# Reading an antibody interface with PACT, one variant at a time

The target is PACT, the protein activator of the interferon-induced kinase EIF2AK2, represented here by a short portion of its chain.

Target sequence: MQSTPFSGFCSLGKMITAKPGKTPIQVLHEYGMKTKNIPVYECERSDVQIHVPTFTFRVTVGDITCTGEGTSKKLAKHRAAEAAIHILKANASI

The binder is an antibody Fv with heavy (VH) and light (VL) domains.

Starting design: VH: QVQLVQSGAEVRKPGASVKVSCKASGDPISVFGVSWVRQAPGQGLEWMGGIFAFFGEINYAQAFQGRVTITANESTSTAYMELSSLRSEDTAIYYCARVNQPTVSFAYWGAGTLVTVSS VL: DIQMTQSPSTLSASIGDRVTITCRASEGFDYYFAWYQQKPGKAPKLLIYKASNLASGAPSRFSGSGSGTDFTLTISSLQPDDFATYYCQQKYGKKVTFGGGTKLEIK

This is the structural model for those sequences.
Amino acid sequence: MQSTPFSGFCSLGKMITAKPGKTPIQVLHEYGMKTKNIPVYECERSDVQIHVPTFTFRVTVGDITCTGEGTSKKLAKHRAAEAAIHILKANASI
Amino acid sequence: QVQLVQSGAEVRKPGASVKVSCKASGDPISVFGVSWVRQAPGQGLEWMGGIFAFFGEINYAQAFQGRVTITANESTSTAYMELSSLRSEDTAIYYCARVNQPTVSFAYWGAGTLVTVSS
Amino acid sequence: DIQMTQSPSTLSASIGDRVTITCRASEGFDYYFAWYQQKPGKAPKLLIYKASNLASGAPSRFSGSGSGTDFTLTISSLQPDDFATYYCQQKYGKKVTFGGGTKLEIK
């Protein structure tokens, strides 16, 4: 069991806040509504080992697919959303 | 299909400013990146900067930092590029282009706006 | 920052020739590498993205290759419509850089 890095730039691991006062999941949802590409989240795997459970979520928004890992499903979804926002902003920031 | 319609040709004197518009049809201007690229007569393409209004991101090429201002108006679906302190070397065709994410390639271009700077 | 060296600056060729244009980047990533065609008085047209992916509407005689610092655009059999200027493009960080261009002329 392990997290599988998604191809491309989606699993950069960097925490990114796209808008003040909103979570990455909220920001990505608003973007999806404006573009009619509502984000779809799927749990790719869960690794419930004795000491530290690991969850991997995939988010798809339009042509972009990213993953996130975390010790909870909520954290994994949050990180997947952060990765997607980072990719959407690629030409505007690092 | 996406179209980018640019404002008409401009003539300016050195020291003046010019503001070029780029109106998007189809998707709202705020939900994609817009880049500005110029081309002086007989010369290559030169990236000036860009904006991604939904995320509030604006970046300028170093050569234009301090002289260029890029903005967008979501209600009119229009991006703007303003270049100040014009010189004769700024005579060029100015293009806007839609940035394809995530590859940062430009599949959709405006037809260009000729800006002529002469005394 | 990024240096983009495109060669040759001018290339003369005949209809039916195999043509190769090169671009050397000091740094970059294949994912952000693209090729454009431009005819006089017209906006550039995207031909290749991600170094080797053919853009929608681009003829199949165009192909891109390369990785790291050295990239090529190939036209397998030159057609009359292919006489134009070609530009490579790279994005690194927040910046976009174009190559100096290659003017492809009829021999």
């Amino acid at each position: 069991m392990q997290s599988t890095p998604f191809s491309g730039f989606c699993s950069l691991g960097k925490m990114i806040t796209a808008k003040p006062g909103k979570t990455p999941i909220q920001v990505l949802h608003e973007y999806g509504m404006k573009t009619k590409n509502i984000p779809v989240y799927e749990c790719e795997r869960s690794d419930v080992q004795i000491h530290v459970p690991t969850f991997t979520f995939r988010v798809t928004v339009g042509d972009i697919t990213c993953t996130g890992e975390g010790t909870s499903k909520k954290l994994a979804k949050h990180r997947a959303a952060e990765a997607a926002i980072h990719i959407l902003k690629a030409n505007a920031s690092i | 299909q996406v179209q980018l319609v640019q404002s008409g040709a401009e003539v300016r004197k050195p020291g003046a400013s010019v503001k070029v518009s780029c109106k998007a049809s189809g998707d709202p201007i705020s939900v994609f990146g817009v880049s500005w690229v110029r081309q002086a007569p007989g010369q290559g393409l030169e990236w000036m900067g860009g904006i991604f209004a939904f995320f509030g991101e604006i970046n300028y090429a170093q050569a234009f930092q301090g002289r260029v201002t890029i903005t967008a108006n979501e209600s009119t679906s229009t991006a703007y590029m303003e270049l100040s302190s014009l010189r004769s070397e700024d005579t060029a065709i100015y293009y806007c282009a839609r940035v394809n994410q995530p590859t940062v390639s430009f599949a959709y271009w405006g037809a260009g706006t000729l800006v002529t700077v002469s005394s | 920052d990024i240096q983009m060296t495109q060669s040759p600056s001018t290339l003369s060729a005949s209809i039916g020739d195999r043509v190769t244009i090169t671009c050397r980047a000091s740094e970059g990533f294949d994912y952000y590498f693209a090729w454009y065609q431009q005819k006089p008085g017209k906006a550039p047209k995207l031909l290749i993205y991600k170094a080797s992916n053919l853009a929608s509407g681009a003829p199949s005689r165009f192909s891109g290759s390369g990785s790291g610092t050295d990239f090529t655009l190939t036209i397998s059999s030159l057609q009359p419509d292919d006489f134009a200027t070609y530009y490579c493009q790279q994005k690194y960080g927040k910046k976009v850089t174009f190559g100096g261009g290659t003017k492809l002329e009829i021999k």

The site lies mainly on two target helices, one bearing Y31 and K34, the other L88, K89 and N91, together with nearby loops. Binder residues are always marked VH or VL and numbered sequentially along each chain, not by an antibody scheme. Unmarked residues are the target's.

Every structure and binding verdict here comes from computation, not measurement. Each variant is built on and compared with the baseline, the best design so far.

## 1. VH F54W + VH Q101Y + VL G93M

In CDR-H2, VH F54 lies against K19, E30, Y31 and K34. In CDR-H3, VH Q101 touches L88 and hydrogen-bonds to N91, while VL G93 grazes A90. If only gains in binding count, does this variant qualify?

It doesn't; predicted binding goes down. No reliable pose emerges, so contacts cannot show which of the three larger side chains is responsible.

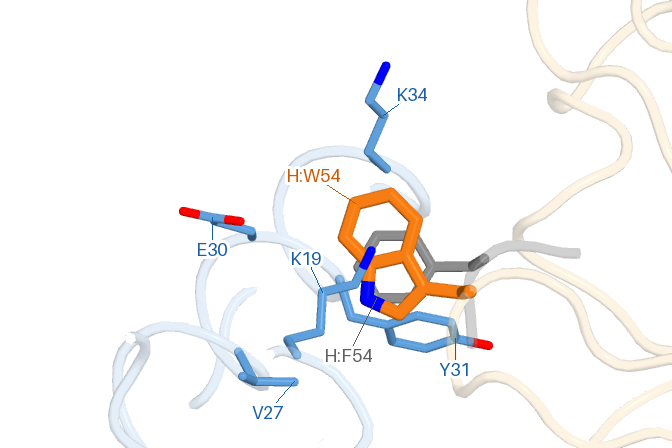
VH F54W near K19, Y31 and K34, with the old side chain gray, the new one orange and target residues blue. Only one of the repeated predictions is pictured each time, with dashes for its possible hydrogen bonds; some don't hold up in repeat predictions, and the text doesn't count them.

## 2. VH N59D + VL G93L

VH N59 hydrogen-bonds to the backbone of A92, and VL G93 skims A90. Do these substitutions weaken binding?

No, predicted binding looks about the same, and the baseline stays. VH D59 holds no steady contact, and VL L93 only brushes I94. Aspartate lacks asparagine's hydrogen-bond donor, but that bond appears dispensable here.

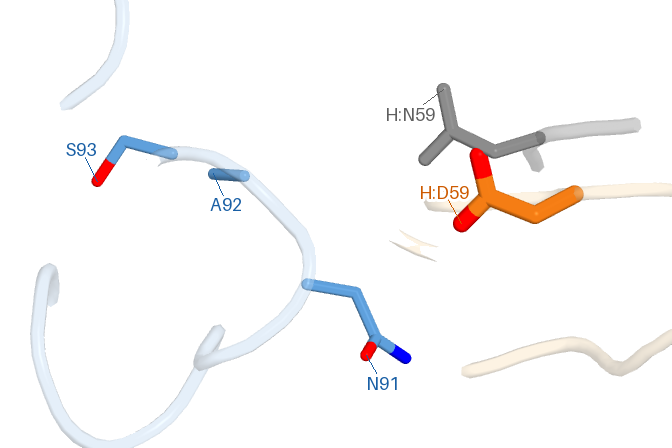
VH N59D beside N91, A92 and S93.

## 3. VH F52L + VH F54V + VL Y31L

Three rings become aliphatic. VH F52 rests on Y31 and L88, VH F54 on the patch around Y31, and VL Y31 on F9. Should this combination be avoided?

Yes, predicted binding drops. The model finds no convincing pose. Smaller side chains may cover too little surface, though no single substitution is isolated.

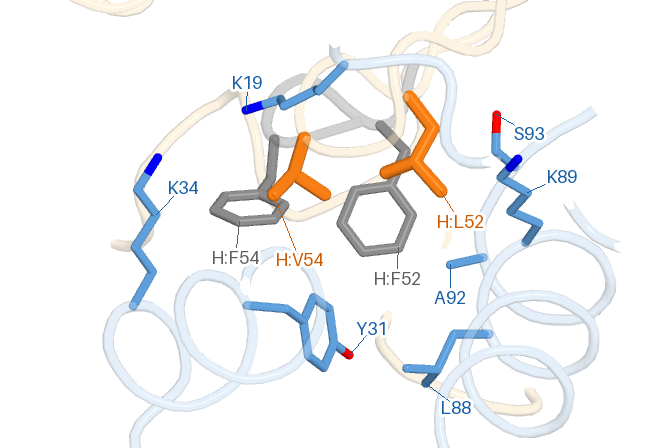
VH F54V and VH F52L near K19, Y31, K34 and L88.

## 4. VH F54E + VL Y31R

Charges now replace the ring of VH F54, which touches K19 and K34, and that of VL Y31, which touches F9. Does this earn a place?

It doesn't; binding is predicted to fall, and the pose is uncertain. Glutamate near two lysines sounds attractive, but their long hydrocarbon stems and Y31 may suit a ring better.

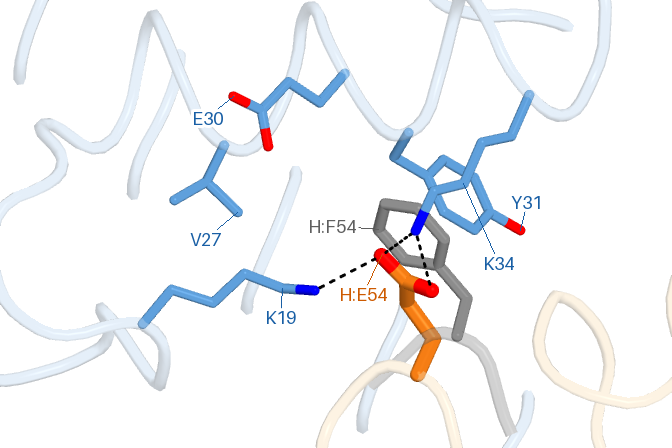
VH F54E among K19, E30, Y31 and K34.

## 5. VH G50F + VH P102R

VH G50, in CDR-H2, has no steady contact, and VH P102, in CDR-H3, leans on I87. Does enlarging both weaken binding?

No, it greatly strengthens predicted binding, and this becomes the baseline. The pose shifts, with VH F50 against S93 and VH R102 against D63. VH S35 gains a hydrogen bond to the I94 backbone, and VH V99 reaches A92. The ring plausibly fills empty space while arginine suits an acidic neighbor, but the credit belongs to the pair.

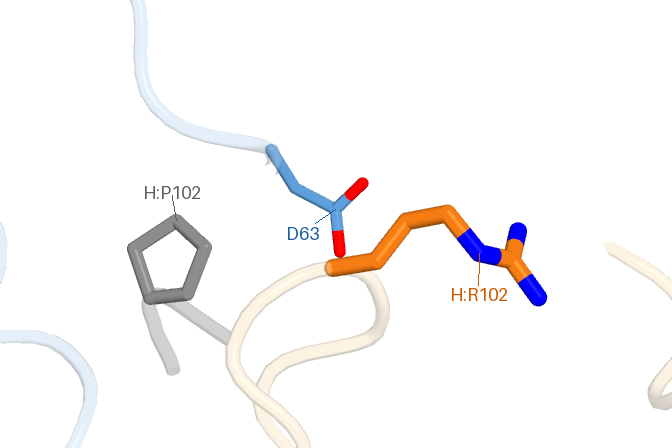
VH P102R beside D63, with the old binder laid onto the new pose.

## 6. VH V31M + VL K91F

In CDR-H1, VH V31 nestles against Y31, K34 and T35, with a backbone hydrogen bond to Y31. VL K91 bonds to the A90 backbone and touches S93 and I94. Is this pair one to avoid?

Yes, predicted binding drops sharply, leaving no dependable pose. Phenylalanine cannot donate lysine's hydrogen bond, and methionine may fit poorly where compact valine sat.

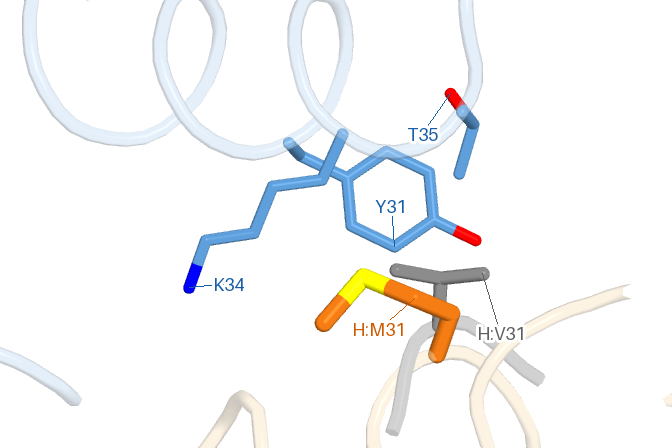
VH V31M against Y31, K34 and T35.

## 7. VH R102L + VH S105T + VL Y32W

VH R102 contacts D63, VH S105 grazes I94, and VL Y32 hydrogen-bonds to N91. On a budget reserved for improvements, does this variant qualify?

It doesn't; computed binding goes down. VH L102 settles on I64, VH T105 has no stable contact, and VL W32 hardly reaches N91. VH S35 also loses its bond to I94. Added hydrophobic contact apparently fails to repay the lost polar ones.

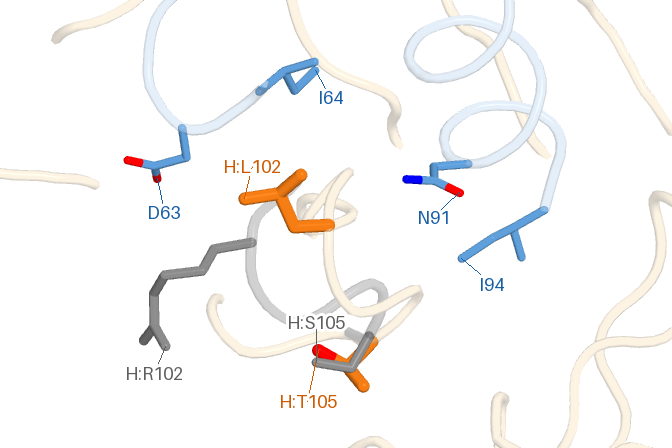
VH R102L and VH S105T with D63, I64, N91 and I94.

## 8. VH S105A + VL K91R + VL K94R

VH S105 skims I94. In CDR-L3, VL K91 bonds to the A90 backbone and VL K94 rests on S93. Do these substitutions weaken binding?

No, they strengthen it in the prediction, and all three enter the baseline. VL R91 bonds to the backbones of both A90 and N91, and VH F50 gains I94. VL R94 only brushes the target, and VH A105 has no steady contact. Arginine's multiple donors suit carbonyls at a helix end, a likely but unisolated explanation.

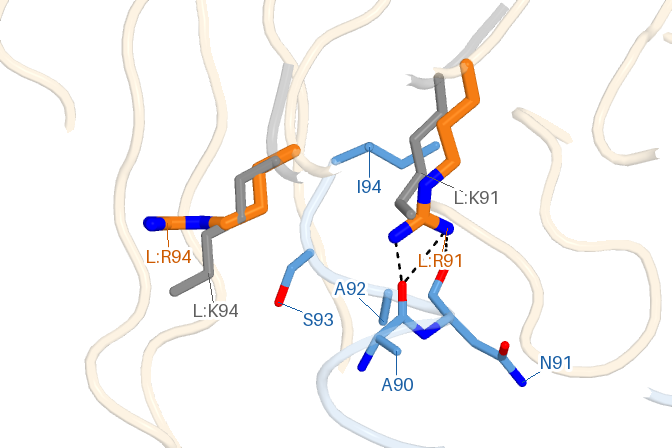
VL K91R and VL K94R along A90, N91, S93 and I94.

## 9. VL K50W

VL K50, in CDR-L2, makes no lasting contact with the target. Should tryptophan be avoided here?

Yes, predicted binding drops. VL W50 reaches F6, but VH Q101 loses hydrogen bonds to L88 and N91 while gaining one to Y31, and VL R91 loses its bond to N91. A new contact at the edge seems to unsettle the center.

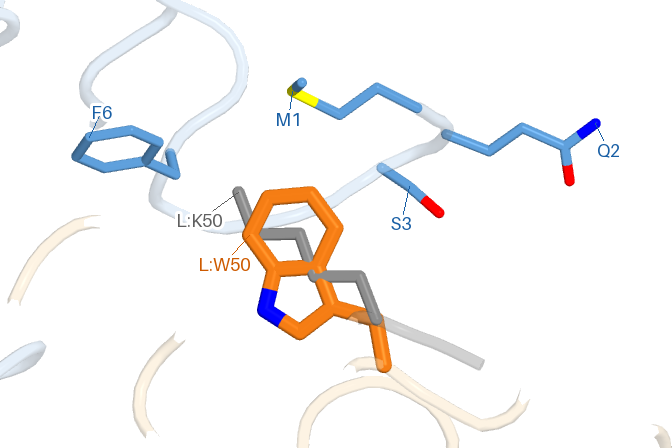
VL K50W near M1, Q2, S3 and F6.

## 10. VH S35R

VH S35, in CDR-H1, hydrogen-bonds to the I94 backbone. Does a long, charged donor count as an improvement?

It doesn't; modelled binding goes down. VH R35 bonds to the backbones of A92, S93 and I94, yet VH F50 loses I94, and both VH Q101 and VL R91 lose a bond to N91. Arginine probably takes up too much room, winning its bonds at its neighbors' expense.

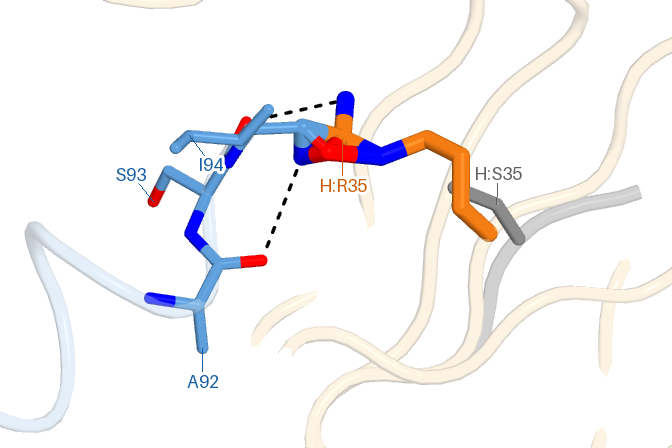
VH S35R beside A92, S93 and I94.

## 11. VH R102H + VL R94Y

VH R102 lies against D63, while VL R94 lightly touches S93 and I94. Does exchanging both arginines for rings weaken binding?

Yes, it is predicted to. VH H102 hydrogen-bonds to D63 and VL Y94 grazes S93, but VH Q101 lets go of L88 and VH F54 of V27. Those losses may outweigh the new bond.

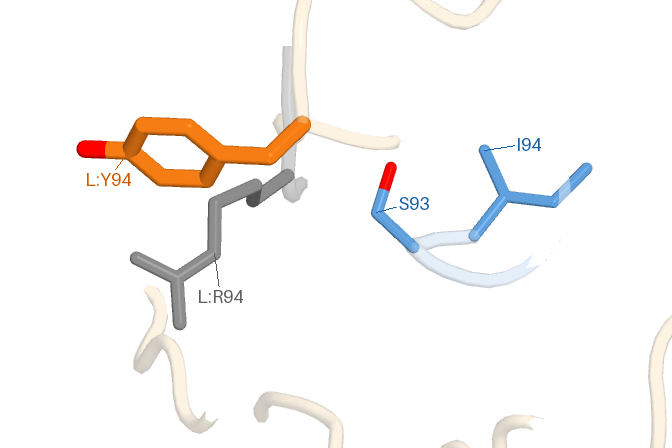
VL R94Y next to S93 and I94.

## 12. VH V31F + VL K50L

VH V31 fits against Y31, K34 and T35, whereas VL K50 has no steady partner. Should these substitutions be avoided?

Yes, predicted binding falls steeply. VH F31 touches the same residues but loses the backbone hydrogen bond, and VL L50 finds no partner. VH F52 loses Y31, and VH F54 loses K34. As with methionine, extra bulk at VH 31 may disturb a close fit, though neither substitution is tested alone.

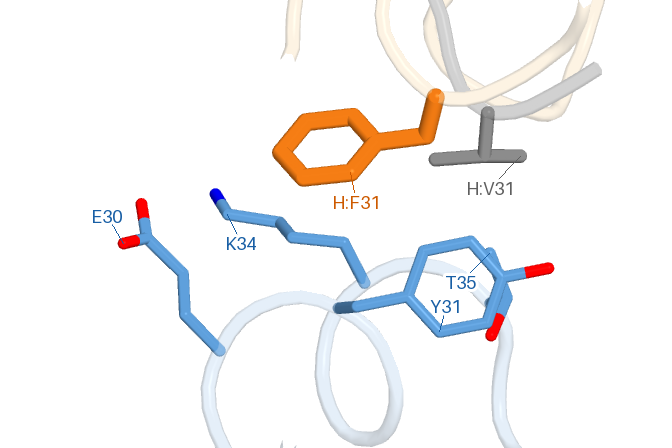
VH V31F against E30, Y31, K34 and T35.

## 13. VH F52G

VH F52 now spans Y31, K89 and A92. With room only for gains, does removing its side chain qualify?

It doesn't; predicted binding goes far down. VH G52 makes no steady contact, and the losses spread to VH V31's bond with Y31, VH F55's contact with I85 and VH E74's salt bridge with K34. This lone substitution suggests that the ring braces the interface across both helices.

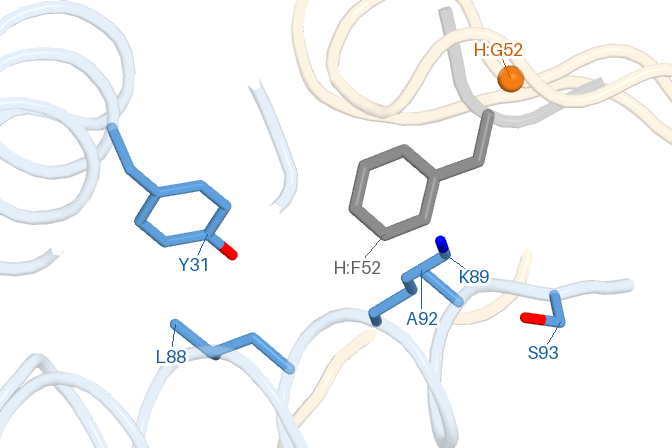
VH F52G near Y31, L88, K89 and A92.

## 14. VH G33T + VH F54Y + VL R91E

VH G33 grazes A92, VH F54 covers the patch from K19 to K34, and VL R91 bonds to the A90 and N91 backbones. Does this trio weaken binding?

Yes, by a large predicted margin. VH T33 meets A92, and VH Y54 adds bonds to the V27 and Y31 backbones. However, VL E91 keeps only its I94 contact, and VH S35 and VH F50 lose that residue. Glutamate cannot donate to carbonyls, making it a plausible but unproven culprit.

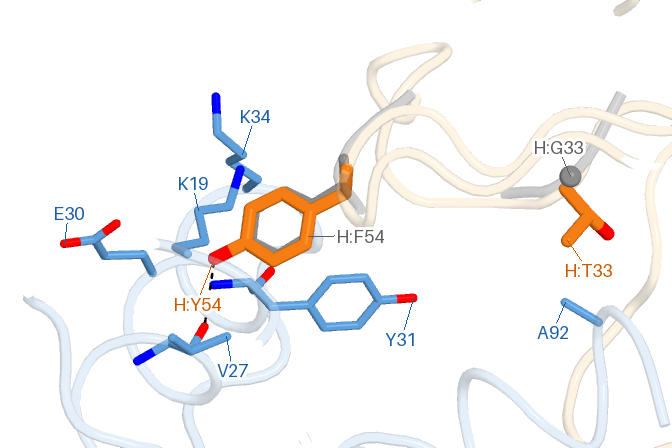
VH F54Y and VH G33T with K19, V27, Y31 and A92.

## 15. VH S35T

VH S35 holds the I94 backbone through a hydrogen bond. Should an added methyl group be avoided?

No, it boosts predicted binding and joins the baseline. VH T35 keeps the bond and also presses against I94, while framework residue VH W47 gains both packing and a backbone bond there. Unlike arginine, threonine seems just large enough to tighten the fit without crowding it.

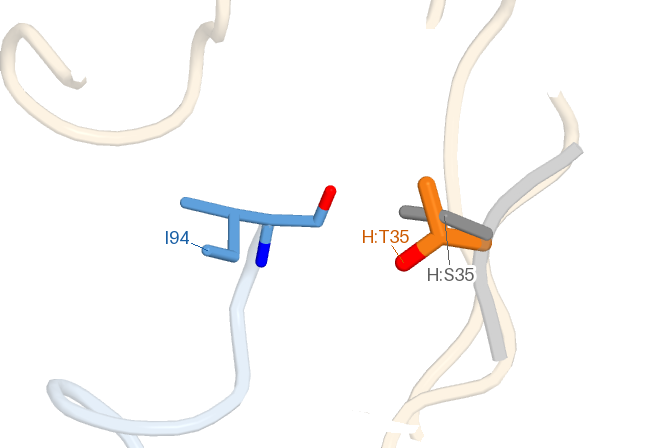
VH S35T beside I94.

## 16. VH R102Y + VL V96I

VH R102 contacts D63, and VL V96, in CDR-L3, contacts I94. Is this variant worth a place?

It isn't; predicted binding declines. VH Y102 spreads over G62, D63 and I64, and VL I96 still touches I94. Meanwhile, VH Q101 loses bonds to L88 and N91, and VL R91 its bond to N91. Broader contact again appears to disturb these hydrogen bonds.

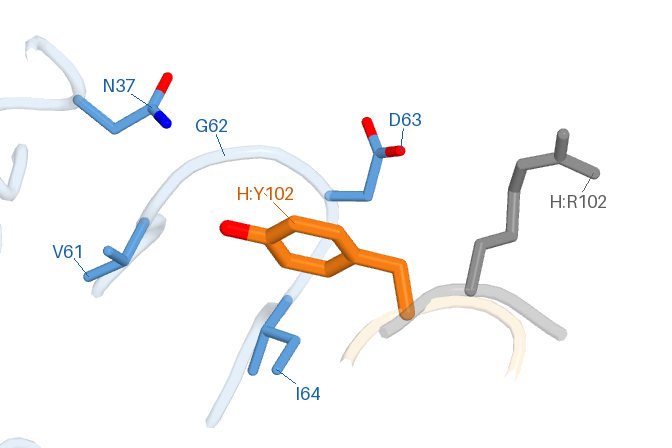
VH R102Y near G62, D63 and I64.

## 17. VH F50G + VH Q101L + VL R94K

VH F50 covers S93 and I94, which VL R94 only skims, and VH Q101 hydrogen-bonds to L88 and N91. Do two reversions and a leucine weaken binding?

Yes, according to the prediction. VH G50 and VL K94 scarcely reach the target. VH L101 touches L88 and A92 and keeps its backbone bond to N91, but cannot make glutamine's side-chain bonds. Losing either those bonds or the ring could explain the decline.

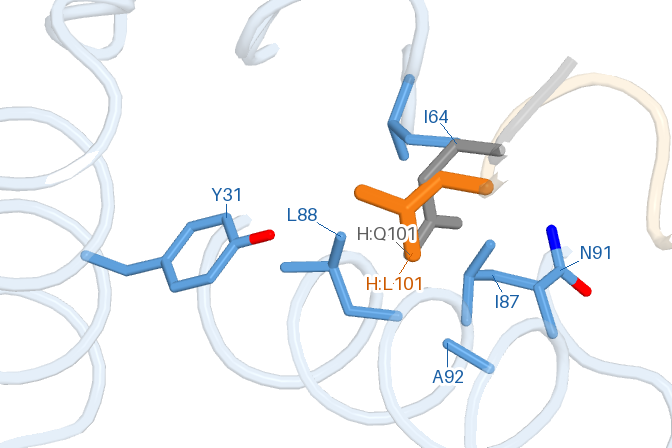
VH Q101L among L88, N91 and A92.

## 18. VH F50L + VH R102L + VH F106V

VH F50 and VH F106 both touch I94, and VH R102 meets D63. Should these smaller aliphatic residues be avoided?

Yes, together they lower predicted binding greatly. VH L102 finds Y31, N37, V61 and L88, plus a backbone bond with D63. But VH L50 retains only S93, and both VH V106 and VH W47 lose I94. Opening the pocket around I94 probably costs more than leucine recovers.

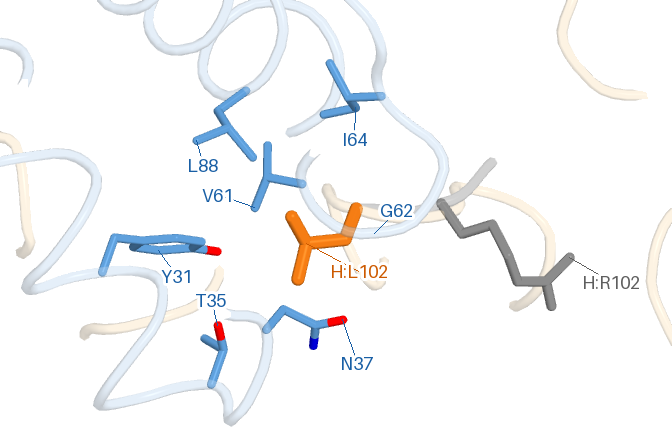
VH R102L near Y31, N37, V61 and L88, with the old binder laid onto the new pose.

## What this target wants

The best design is variant 15, carrying VH S35T + VH G50F + VH P102R + VH S105A + VL K91R + VL K94R. Its modelled interface is confident, and its predicted binding is far better than at the start.

Final design: VH: QVQLVQSGAEVRKPGASVKVSCKASGDPISVFGVTWVRQAPGQGLEWMGFIFAFFGEINYAQAFQGRVTITANESTSTAYMELSSLRSEDTAIYYCARVNQRTVAFAYWGAGTLVTVSS VL: DIQMTQSPSTLSASIGDRVTITCRASEGFDYYFAWYQQKPGKAPKLLIYKASNLASGAPSRFSGSGSGTDFTLTISSLQPDDFATYYCQQRYGRKVTFGGGTKLEIK

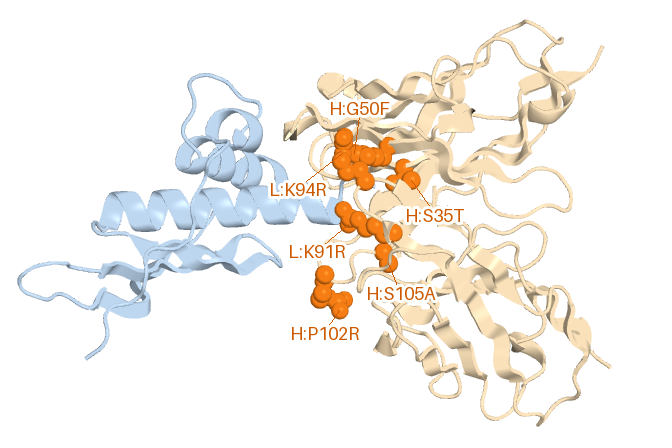
The whole final complex, target pale blue and binder pale orange, with side chains that differ from the start as orange spheres.

The predictions favor compact valine at VH 31 and phenylalanines at VH 52, 54 and 55 around Y31, with the most direct evidence for VH F52. VH E57 and VH E74 supply salt bridges to K89 and K34, though neither is varied.

Near the helix end, they favor hydrogen-bond donors: VH Q101 for L88 and N91, and VL R91 for the A90 and N91 backbones. Beside D63, arginine at VH 102 fares best, although its alternatives all come with other substitutions.

Around I94, they favor a snug pocket of VH T35, VH W47, VH F50, VH F106 and VL V96. I94 ends the sequence shown, so a longer protein might present it differently.

They disfavor stripping these rings, adding bulk at VH 31, and placing arginine at VH 35, tryptophan at VL 50 or, less certainly, a side chain without a donor at VL 91. New contacts tend not to help when they displace the bonds to L88 and N91 or loosen the hold on I94.